The binder covered a patch of its target formed by a short helix, the loop that follows it and several neighboring strands. The target was a clan AA aspartic protease from Planctomycetota, and the binder was an antibody Fv. All structures and binding outcomes described here were computed by prediction rather than measured.

Target sequence: MTGSSGMIEGRIDNNVEAFVDLEIQLDDTTHTIAFLVDTGFNGFLSIPFRLVHQLGLPLSDVQQGVTADGRSSFFDTVELTVIWHGNPLTVQAQVLDEPLLGTRLLRGSKIEAAWIQGGMFQIELILDG

Starting design: VH: EVQLVESGGGVVQPGRSLRLSCAASGFTFSSYVMHWVRQAPGKGPEWVAVINGRTGKKHSADSVKGRFTISRDNSFNTLYLQMNSLGPEDTAVYYCAREALEPLTRSQPVEEGFWGQGTLVTVSS VL: QSVLTQPPSVSGAPGQRVTISCTGSSSNIGDDNYVHWYQQLPGRAPKLLIFDNNKRASGVPDRFSGSKSGTSASLAITGLQTEDEAYYYCQSSNYKLWRQVFGGGTKVTVL

Backbone model:
Amino acid sequence: MTGSSGMIEGRIDNNVEAFVDLEIQLDDTTHTIAFLVDTGFNGFLSIPFRLVHQLGLPLSDVQQGVTADGRSSFFDTVELTVIWHGNPLTVQAQVLDEPLLGTRLLRGSKIEAAWIQGGMFQIELILDG
Amino acid sequence: EVQLVESGGGVVQPGRSLRLSCAASGFTFSSYVMHWVRQAPGKGPEWVAVINGRTGKKHSADSVKGRFTISRDNSFNTLYLQMNSLGPEDTAVYYCAREALEPLTRSQPVEEGFWGQGTLVTVSS
Amino acid sequence: QSVLTQPPSVSGAPGQRVTISCTGSSSNIGDDNYVHWYQQLPGRAPKLLIFDNNKRASGVPDRFSGSKSGTSASLAITGLQTEDEAYYYCQSSNYKLWRQVFGGGTKVTVL
């Protein structure tokens, strides 16, 4: 038993990129989706239109956002409920080319990683006691 | 082995209705977006309709909108096409097709698109 | 008239390279669209070769490749073989709008 929501485990893949699998709640079902951890992405999560279509997710209104280069842009969004450290969290995900995990979701976390093929990767909540 | 087997085709008179079925096996039917695509003799394919596996959300081509309805029964792994007000322009081989499934995790293989062998619908007086 | 334009035929000798173009309007084959390619042998259902512009389906030899730029997509067959003689169709999907359109097909003849 662990009731702890303080640790999420991922891994470093063959391309030395960090991935974590997160559960997404959709109505009565859950789906596990692999997200690339991208500290240059300032949102919560992103998913591609291919997965929006495949999972039948309703698009939200167009949102204005800031891309990694600091420019203002408009993005399609979708609402996702992710299990984040054991708790459901509803976020607005941007529709981009890849499933990304961004700094807005990582806020308050410590990352530990071994940047080698097959290395460990962990996201730990920073708890104040 | 992935299989899609269409049935229900035949010769019908203009103005009549016909219901096509597609029996699916060898894969998790409810996970896949499914399509009907038709091919008139001597012509290229024409997309007819699409339906999502999870939500049942559907959309049809303008050429058949209001006349054809795609549906599915995930409990019996079956896709349907209800075709009303048939005309000679609807004569074609009708294919059931599954859309490729983008893997959700790195451990899942790519699951490719697949078409059945089709069922012929001929609308003739 | 097909929504996507393909040449009606192309030909090549065994071992040669052939390419098949697929063009359309920006709404039918533009930035928001993904292109797929199918091979159809006589009397058979179409078989997927390339999906999402450039991804090869399982079991498809690497002499088949796809690309997309602007409002144009291309299927290339290198090292042409006699069994490649078939009809080839492009299809464009818009996943945001749930819209699919096909080309009219190209007959590949192996000389």

Binder residues carry the prefix H: (heavy chain) or L: (light chain), and unprefixed residues belong to the target. Numbering is sequential along each chain.

In the starting design, H53 on the target helix was surrounded by H:V33, H:E99, L:Y95 and L:W98, while R50 formed a salt bridge with L:D52. From CDR-H2, H:N52 and H:R54 hydrogen-bonded to the backbone at the end of the helix. CDR-H3 extended to the strands, where H:L104 lay against H31, I33 and the helix residue L51, and H:R106 paired with D13. Each candidate was built from the running best and compared with it.

The first candidate, H:E99T/H:L104S, greatly reduced predicted binding. H:E99 had hydrogen-bonded to H53, and H:L104 had provided nonpolar contact between strand and helix. Both replacements were shorter and probably less able to reach these partners, but the candidate could not be placed reliably on the target, and the two effects could not be separated.

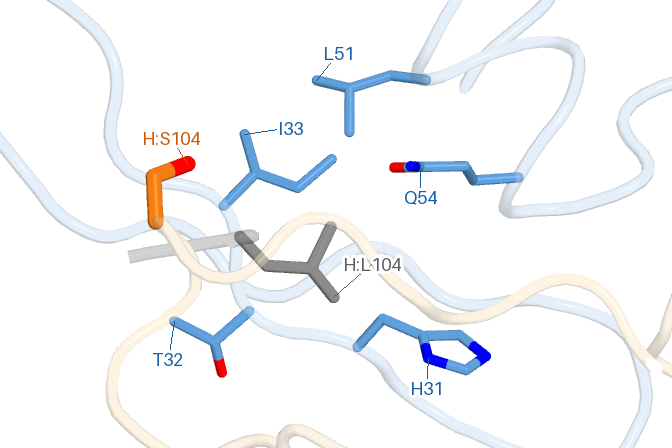
H:L104S beside H31, T32, I33, L51 and Q54, with the old side chain gray, the new one orange and target residues blue. In every panel, a dashed line is a polar contact in that particular model; the text follows the consensus of the predictions, so the two can differ.

With H:T55Q/H:E99L, predicted affinity also fell sharply. H:T55 had rested on G56, and leucine could not reproduce the hydrogen bond from H:E99 to H53. No dependable binding mode emerged. Loss of the glutamate was common to both candidates so far, although neither isolated it.

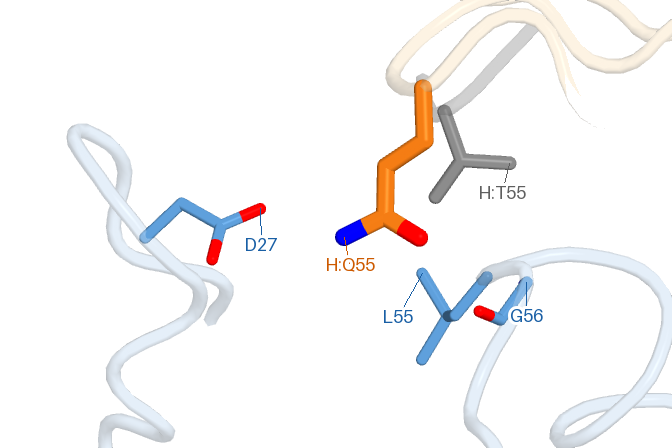
H:T55Q laid onto the earlier design's pose, near D27, L55 and G56.

H:A100T/H:E102Q improved predicted binding and became the running best. H:T100 only grazed R50 and Q54, lacking the backbone hydrogen bond that alanine had made to R50. H:Q102 kept the R50 contact and the backbone hydrogen bond to Q54, but no longer touched L51. These contacts did not explain the gain, and neither change could be credited alone.

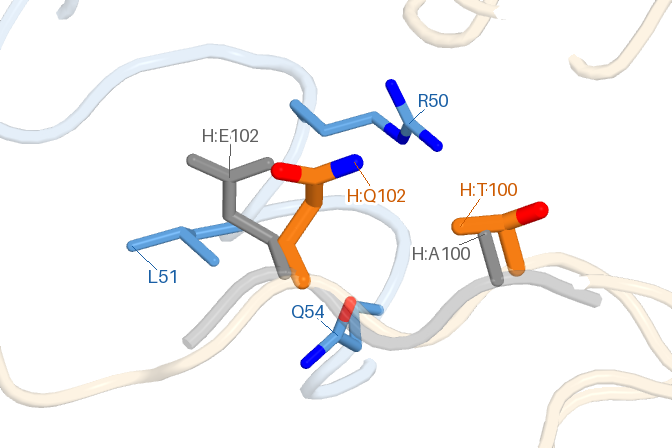
H:A100T and H:E102Q with R50, L51 and Q54.

The predicted effect of H:V33K was strongly negative. Valine had sat against H53, whereas the lysine candidate yielded no trustworthy complex. A long, charged side chain probably fitted poorly in a space suited to a compact, nonpolar one.

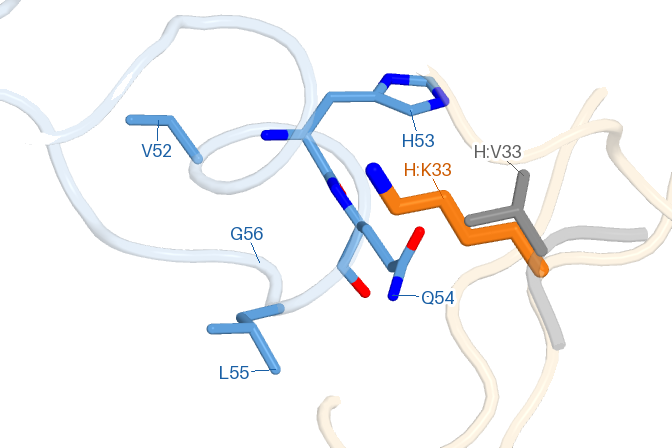
H:V33K superimposed on the earlier design's pose, with V52 through G56.

Predicted binding was much reduced by H:L104F. Phenylalanine retained I33, L51 and the main-chain hydrogen bond with A34, while exchanging H31 for L55. Elsewhere, H:R54 lost a hydrogen bond to the G56 backbone. The rigid ring may have been too bulky to settle between strand and helix without disturbing its neighbors.

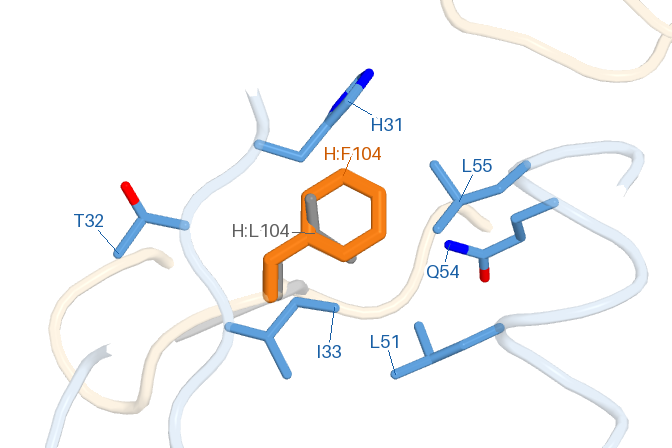
H:L104F among H31, T32, I33, L51, Q54 and L55.

H:N52Q raised predicted affinity and was carried forward. Glutamine preserved the hydrogen bonds to the backbone of H53 and Q54 and also reached G56, while L:Y95 gained a backbone hydrogen bond to H53. Carbonyl groups at the end of a helix are often free to accept hydrogen bonds, and the extra methylene plausibly let the amide meet them with closer packing.

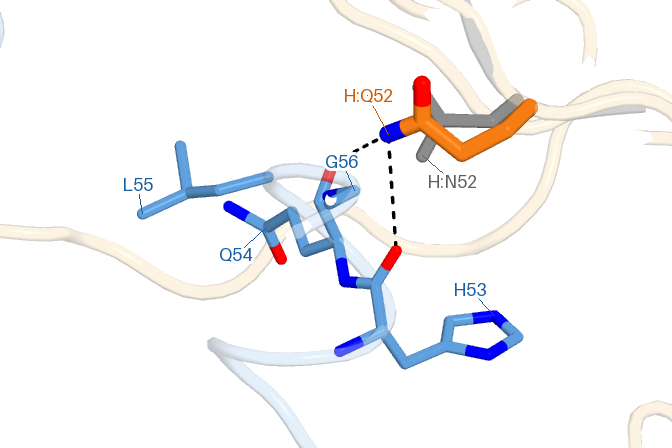
H:N52Q next to H53, Q54, L55 and G56.

L:Y95F left predicted binding essentially unchanged, and tyrosine was retained. Phenylalanine lay against R50 and H53 as before and kept the backbone hydrogen bond to H53. The hydroxyl group therefore appeared dispensable in this design.

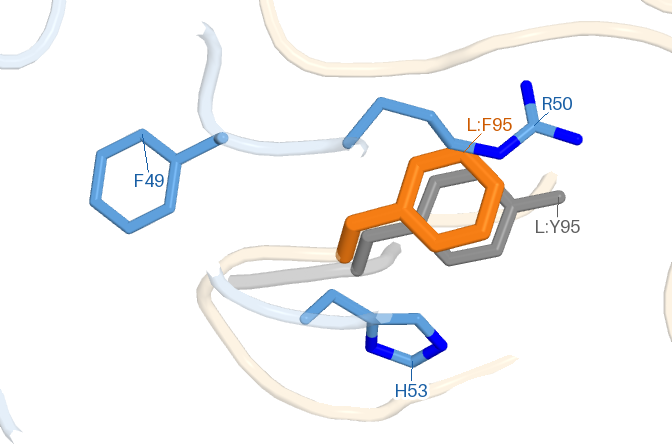
L:Y95F with F49, R50 and H53.

H:L104I caused a large fall in predicted affinity. In the running best, leucine touched H31, I33, L51 and L55. Isoleucine kept the A34 hydrogen bond but packed only against T32 and I33. Because it branches closer to the backbone, it probably could not span the gap to the helix despite having the same size.

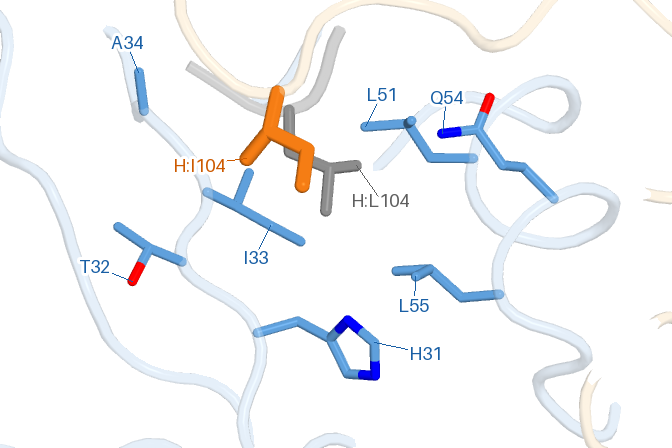
H:L104I with H31 through A34, L51, Q54 and L55.

For H:L101Y, the predicted effect was roughly neutral, and the change was not kept. Tyrosine leaned on Q54 just as leucine had, and its larger ring found no additional partner.

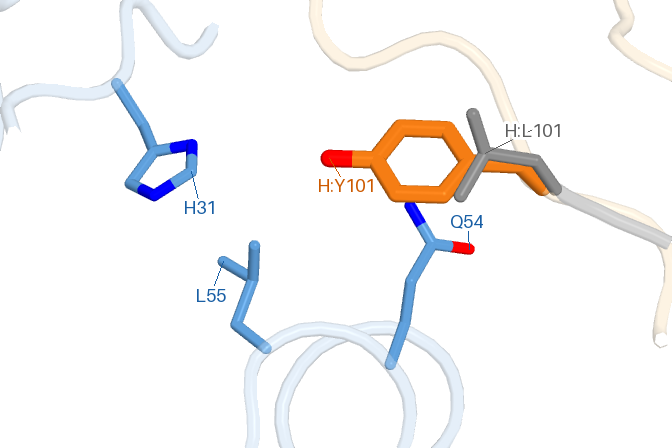
H:L101Y near H31, Q54 and L55.

The pair H:S31T/L:Y95K reduced predicted binding severely. Serine and threonine at H:31 both made only marginal contact with Q54. L:K95 left R50 and H53 for a salt bridge with D97, and the binder shifted. L:W98 gained contact with F49, but H:Q52 lost its Q54 hydrogen bond and G56 contact, and H:E99 no longer packed against H53. Removal of the aromatic ring seemed the likelier cause, though neither change was tested alone.

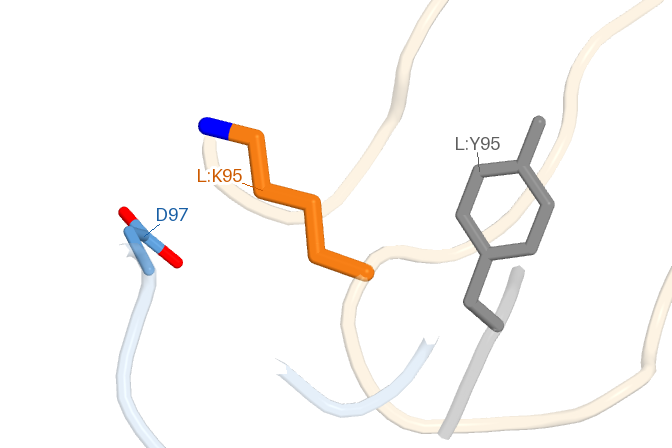
L:Y95K and D97, with the old binder laid onto the new pose.

H:L104W had a negative predicted effect, though a smaller one than phenylalanine or isoleucine. Tryptophan kept I33, L51 and the A34 hydrogen bond, gave up H31 and L55, and reached P48, R50 and P99. The new contacts may have partly offset a poorer fit in the space leucine had occupied.

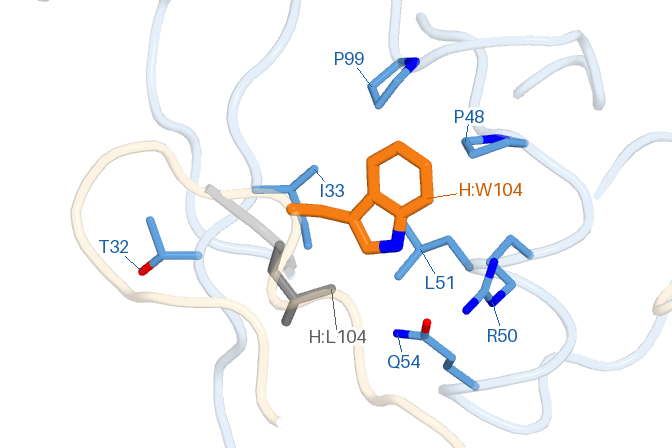
H:L104W among T32, I33, P48, R50, L51, Q54 and P99.

When H:E99K reversed the charge beside the helix, predicted affinity fell steeply. Glutamate had both touched and hydrogen-bonded to H53, whereas with lysine the binder's placement was too uncertain to assign contacts. This single change showed that the position mattered, probably because an acidic hydrogen-bond acceptor suited H53 and the nearby positive charge of R50.

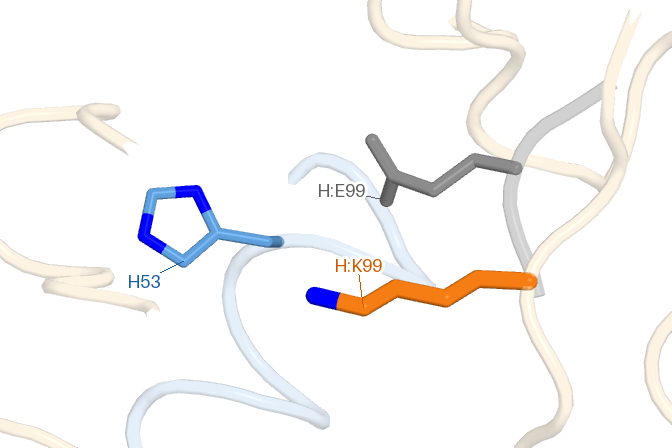
H:E99K and the target residue H53.

H:Q52G greatly reduced predicted binding. Glutamine had engaged H53, Q54 and G56, but glycine held no stable contact with the target, and the binder moved. The side chain thus appeared to help anchor CDR-H2 at the end of the helix.

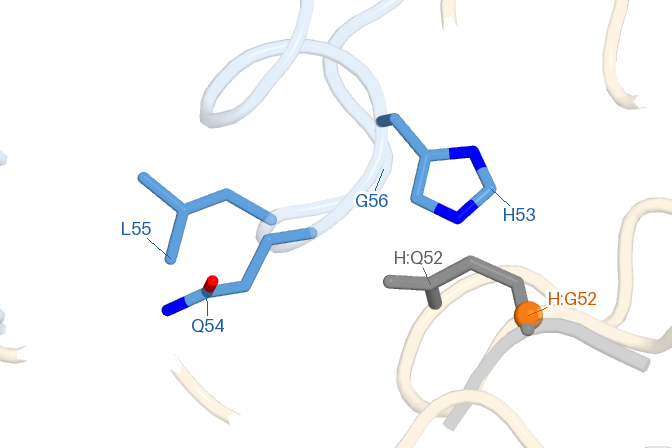
H:Q52G beside H53, Q54, L55 and G56.

With H:L101P, predicted affinity rose, and the candidate became the running best. Proline touched Q54 as leucine had, and the differences lay elsewhere. R50 gained a salt bridge with H:E99, a backbone hydrogen bond with H:T100 and packing from L:D52, while L:Y95 lost its backbone hydrogen bond to H53. Since tyrosine had made little difference here, proline probably acted by restricting CDR-H3 to a shape that suited R50.

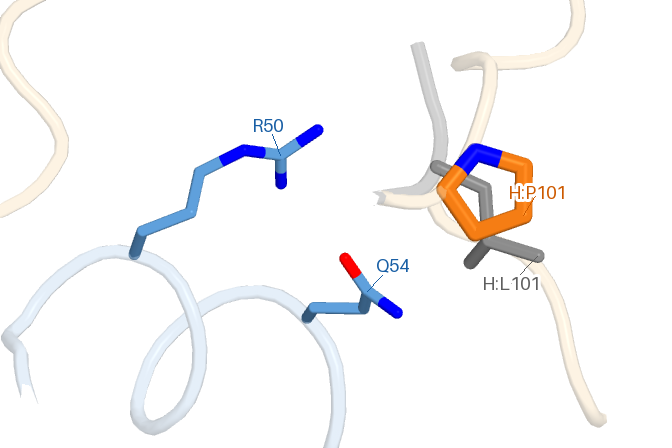
H:L101P with R50 and Q54.

H:L104I was then repeated on the proline-containing design, and its predicted effect was again strongly negative. Isoleucine kept I33 and the A34 bond but traded L51 for T32. R50 lost its salt bridge with H:E99 and its contact with L:Y34, and H:R106 stopped packing against D13. A new H:Q102 contact with L51 and a salt bridge between L:K96 and D76 did not compensate.

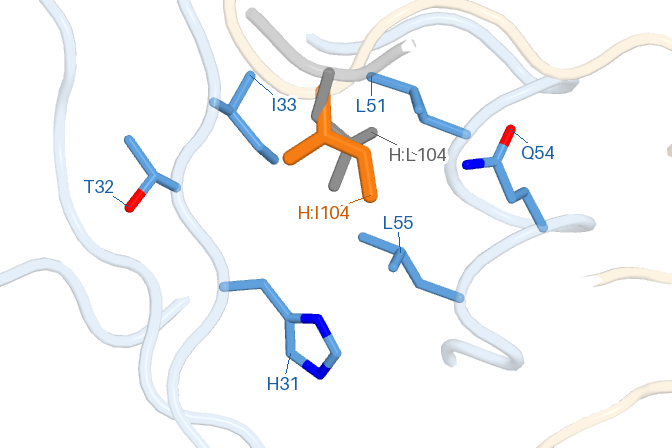
H:L104I alongside H31, T32, I33, L51, Q54 and L55.

Predicted affinity fell substantially with H:Q52R. Arginine still touched G56 and bonded to the H53 backbone, but the bond to Q54 was gone. That loss alone seemed small for so large an effect, so the added bulk or charge may also have been unfavorable.

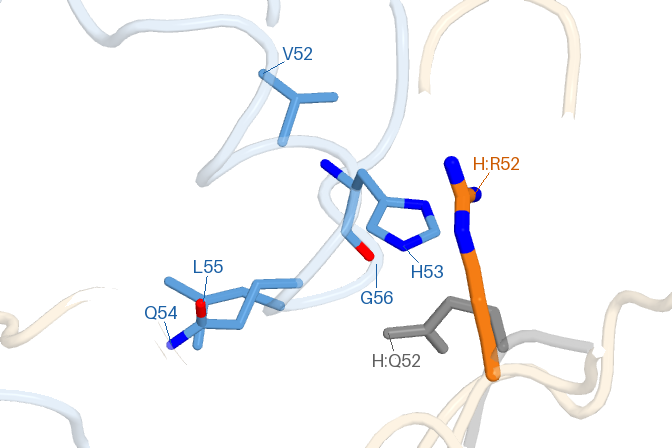
H:Q52R next to V52 through G56.

L:Y34I/L:D52L reduced predicted binding. Both new side chains still touched R50, but the salt bridge from L:D52 disappeared, as did the contact between H:T105 and D21. Meanwhile, H:Q102 reached L51 and L:K96 paired with D76. Less polar surroundings probably suited the charged R50 less well, although the share of each change was unresolved.

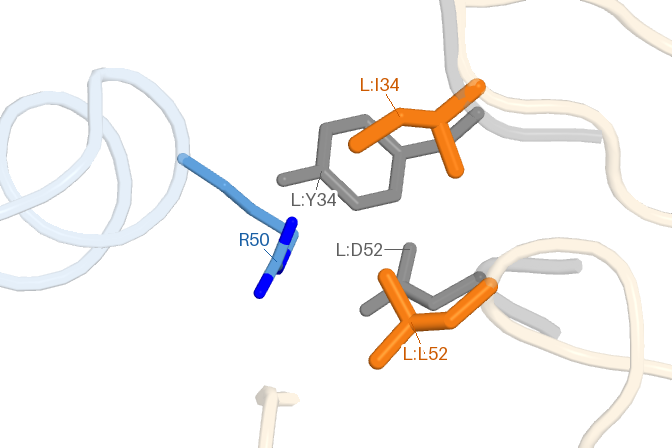
L:Y34I and L:D52L around R50.

The best design overall carried H:N52Q/H:A100T/H:L101P/H:E102Q. Its predicted binding was greatly improved over the start, and its interface was modelled with confidence.

Final design: VH: EVQLVESGGGVVQPGRSLRLSCAASGFTFSSYVMHWVRQAPGKGPEWVAVIQGRTGKKHSADSVKGRFTISRDNSFNTLYLQMNSLGPEDTAVYYCARETPQPLTRSQPVEEGFWGQGTLVTVSS VL: QSVLTQPPSVSGAPGQRVTISCTGSSSNIGDDNYVHWYQQLPGRAPKLLIFDNNKRASGVPDRFSGSKSGTSASLAITGLQTEDEAYYYCQSSNYKLWRQVFGGGTKVTVL

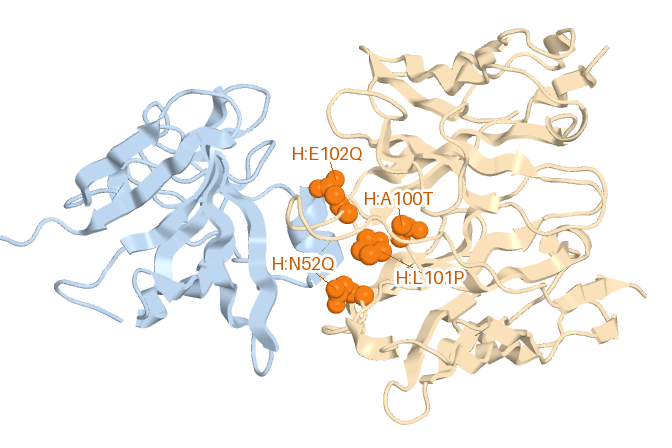
The final complex, with the target pale blue, the binder pale orange and side chains that differ from the start as orange spheres.

Taken together, the predictions favored a binder that enclosed R50 and H53 on the helix while reaching across to the strands. Around these residues, they favored a compact nonpolar side chain at H:33, glutamate at H:99 and an aromatic ring at L:95, with L:Y34 and L:D52 supported as a pair. At the end of the helix, glutamine at H:52 was preferred to asparagine and far preferred to glycine or arginine. In CDR-H3, the favored arrangement was proline at H:101, flanked by the jointly introduced H:T100 and H:Q102, with leucine at H:104 bridging I33 and L51. The salt bridges from H:R54 to D27 and from H:R106 to D13 persisted but were never tested directly.

The predictions argued against lysine at H:33 or H:99, and probably at L:95, against isoleucine or aromatic residues at H:104, and against replacing the polar light-chain partners of R50 with aliphatic ones. Matching the shape and charge of this surface appeared to matter more than adding contacts.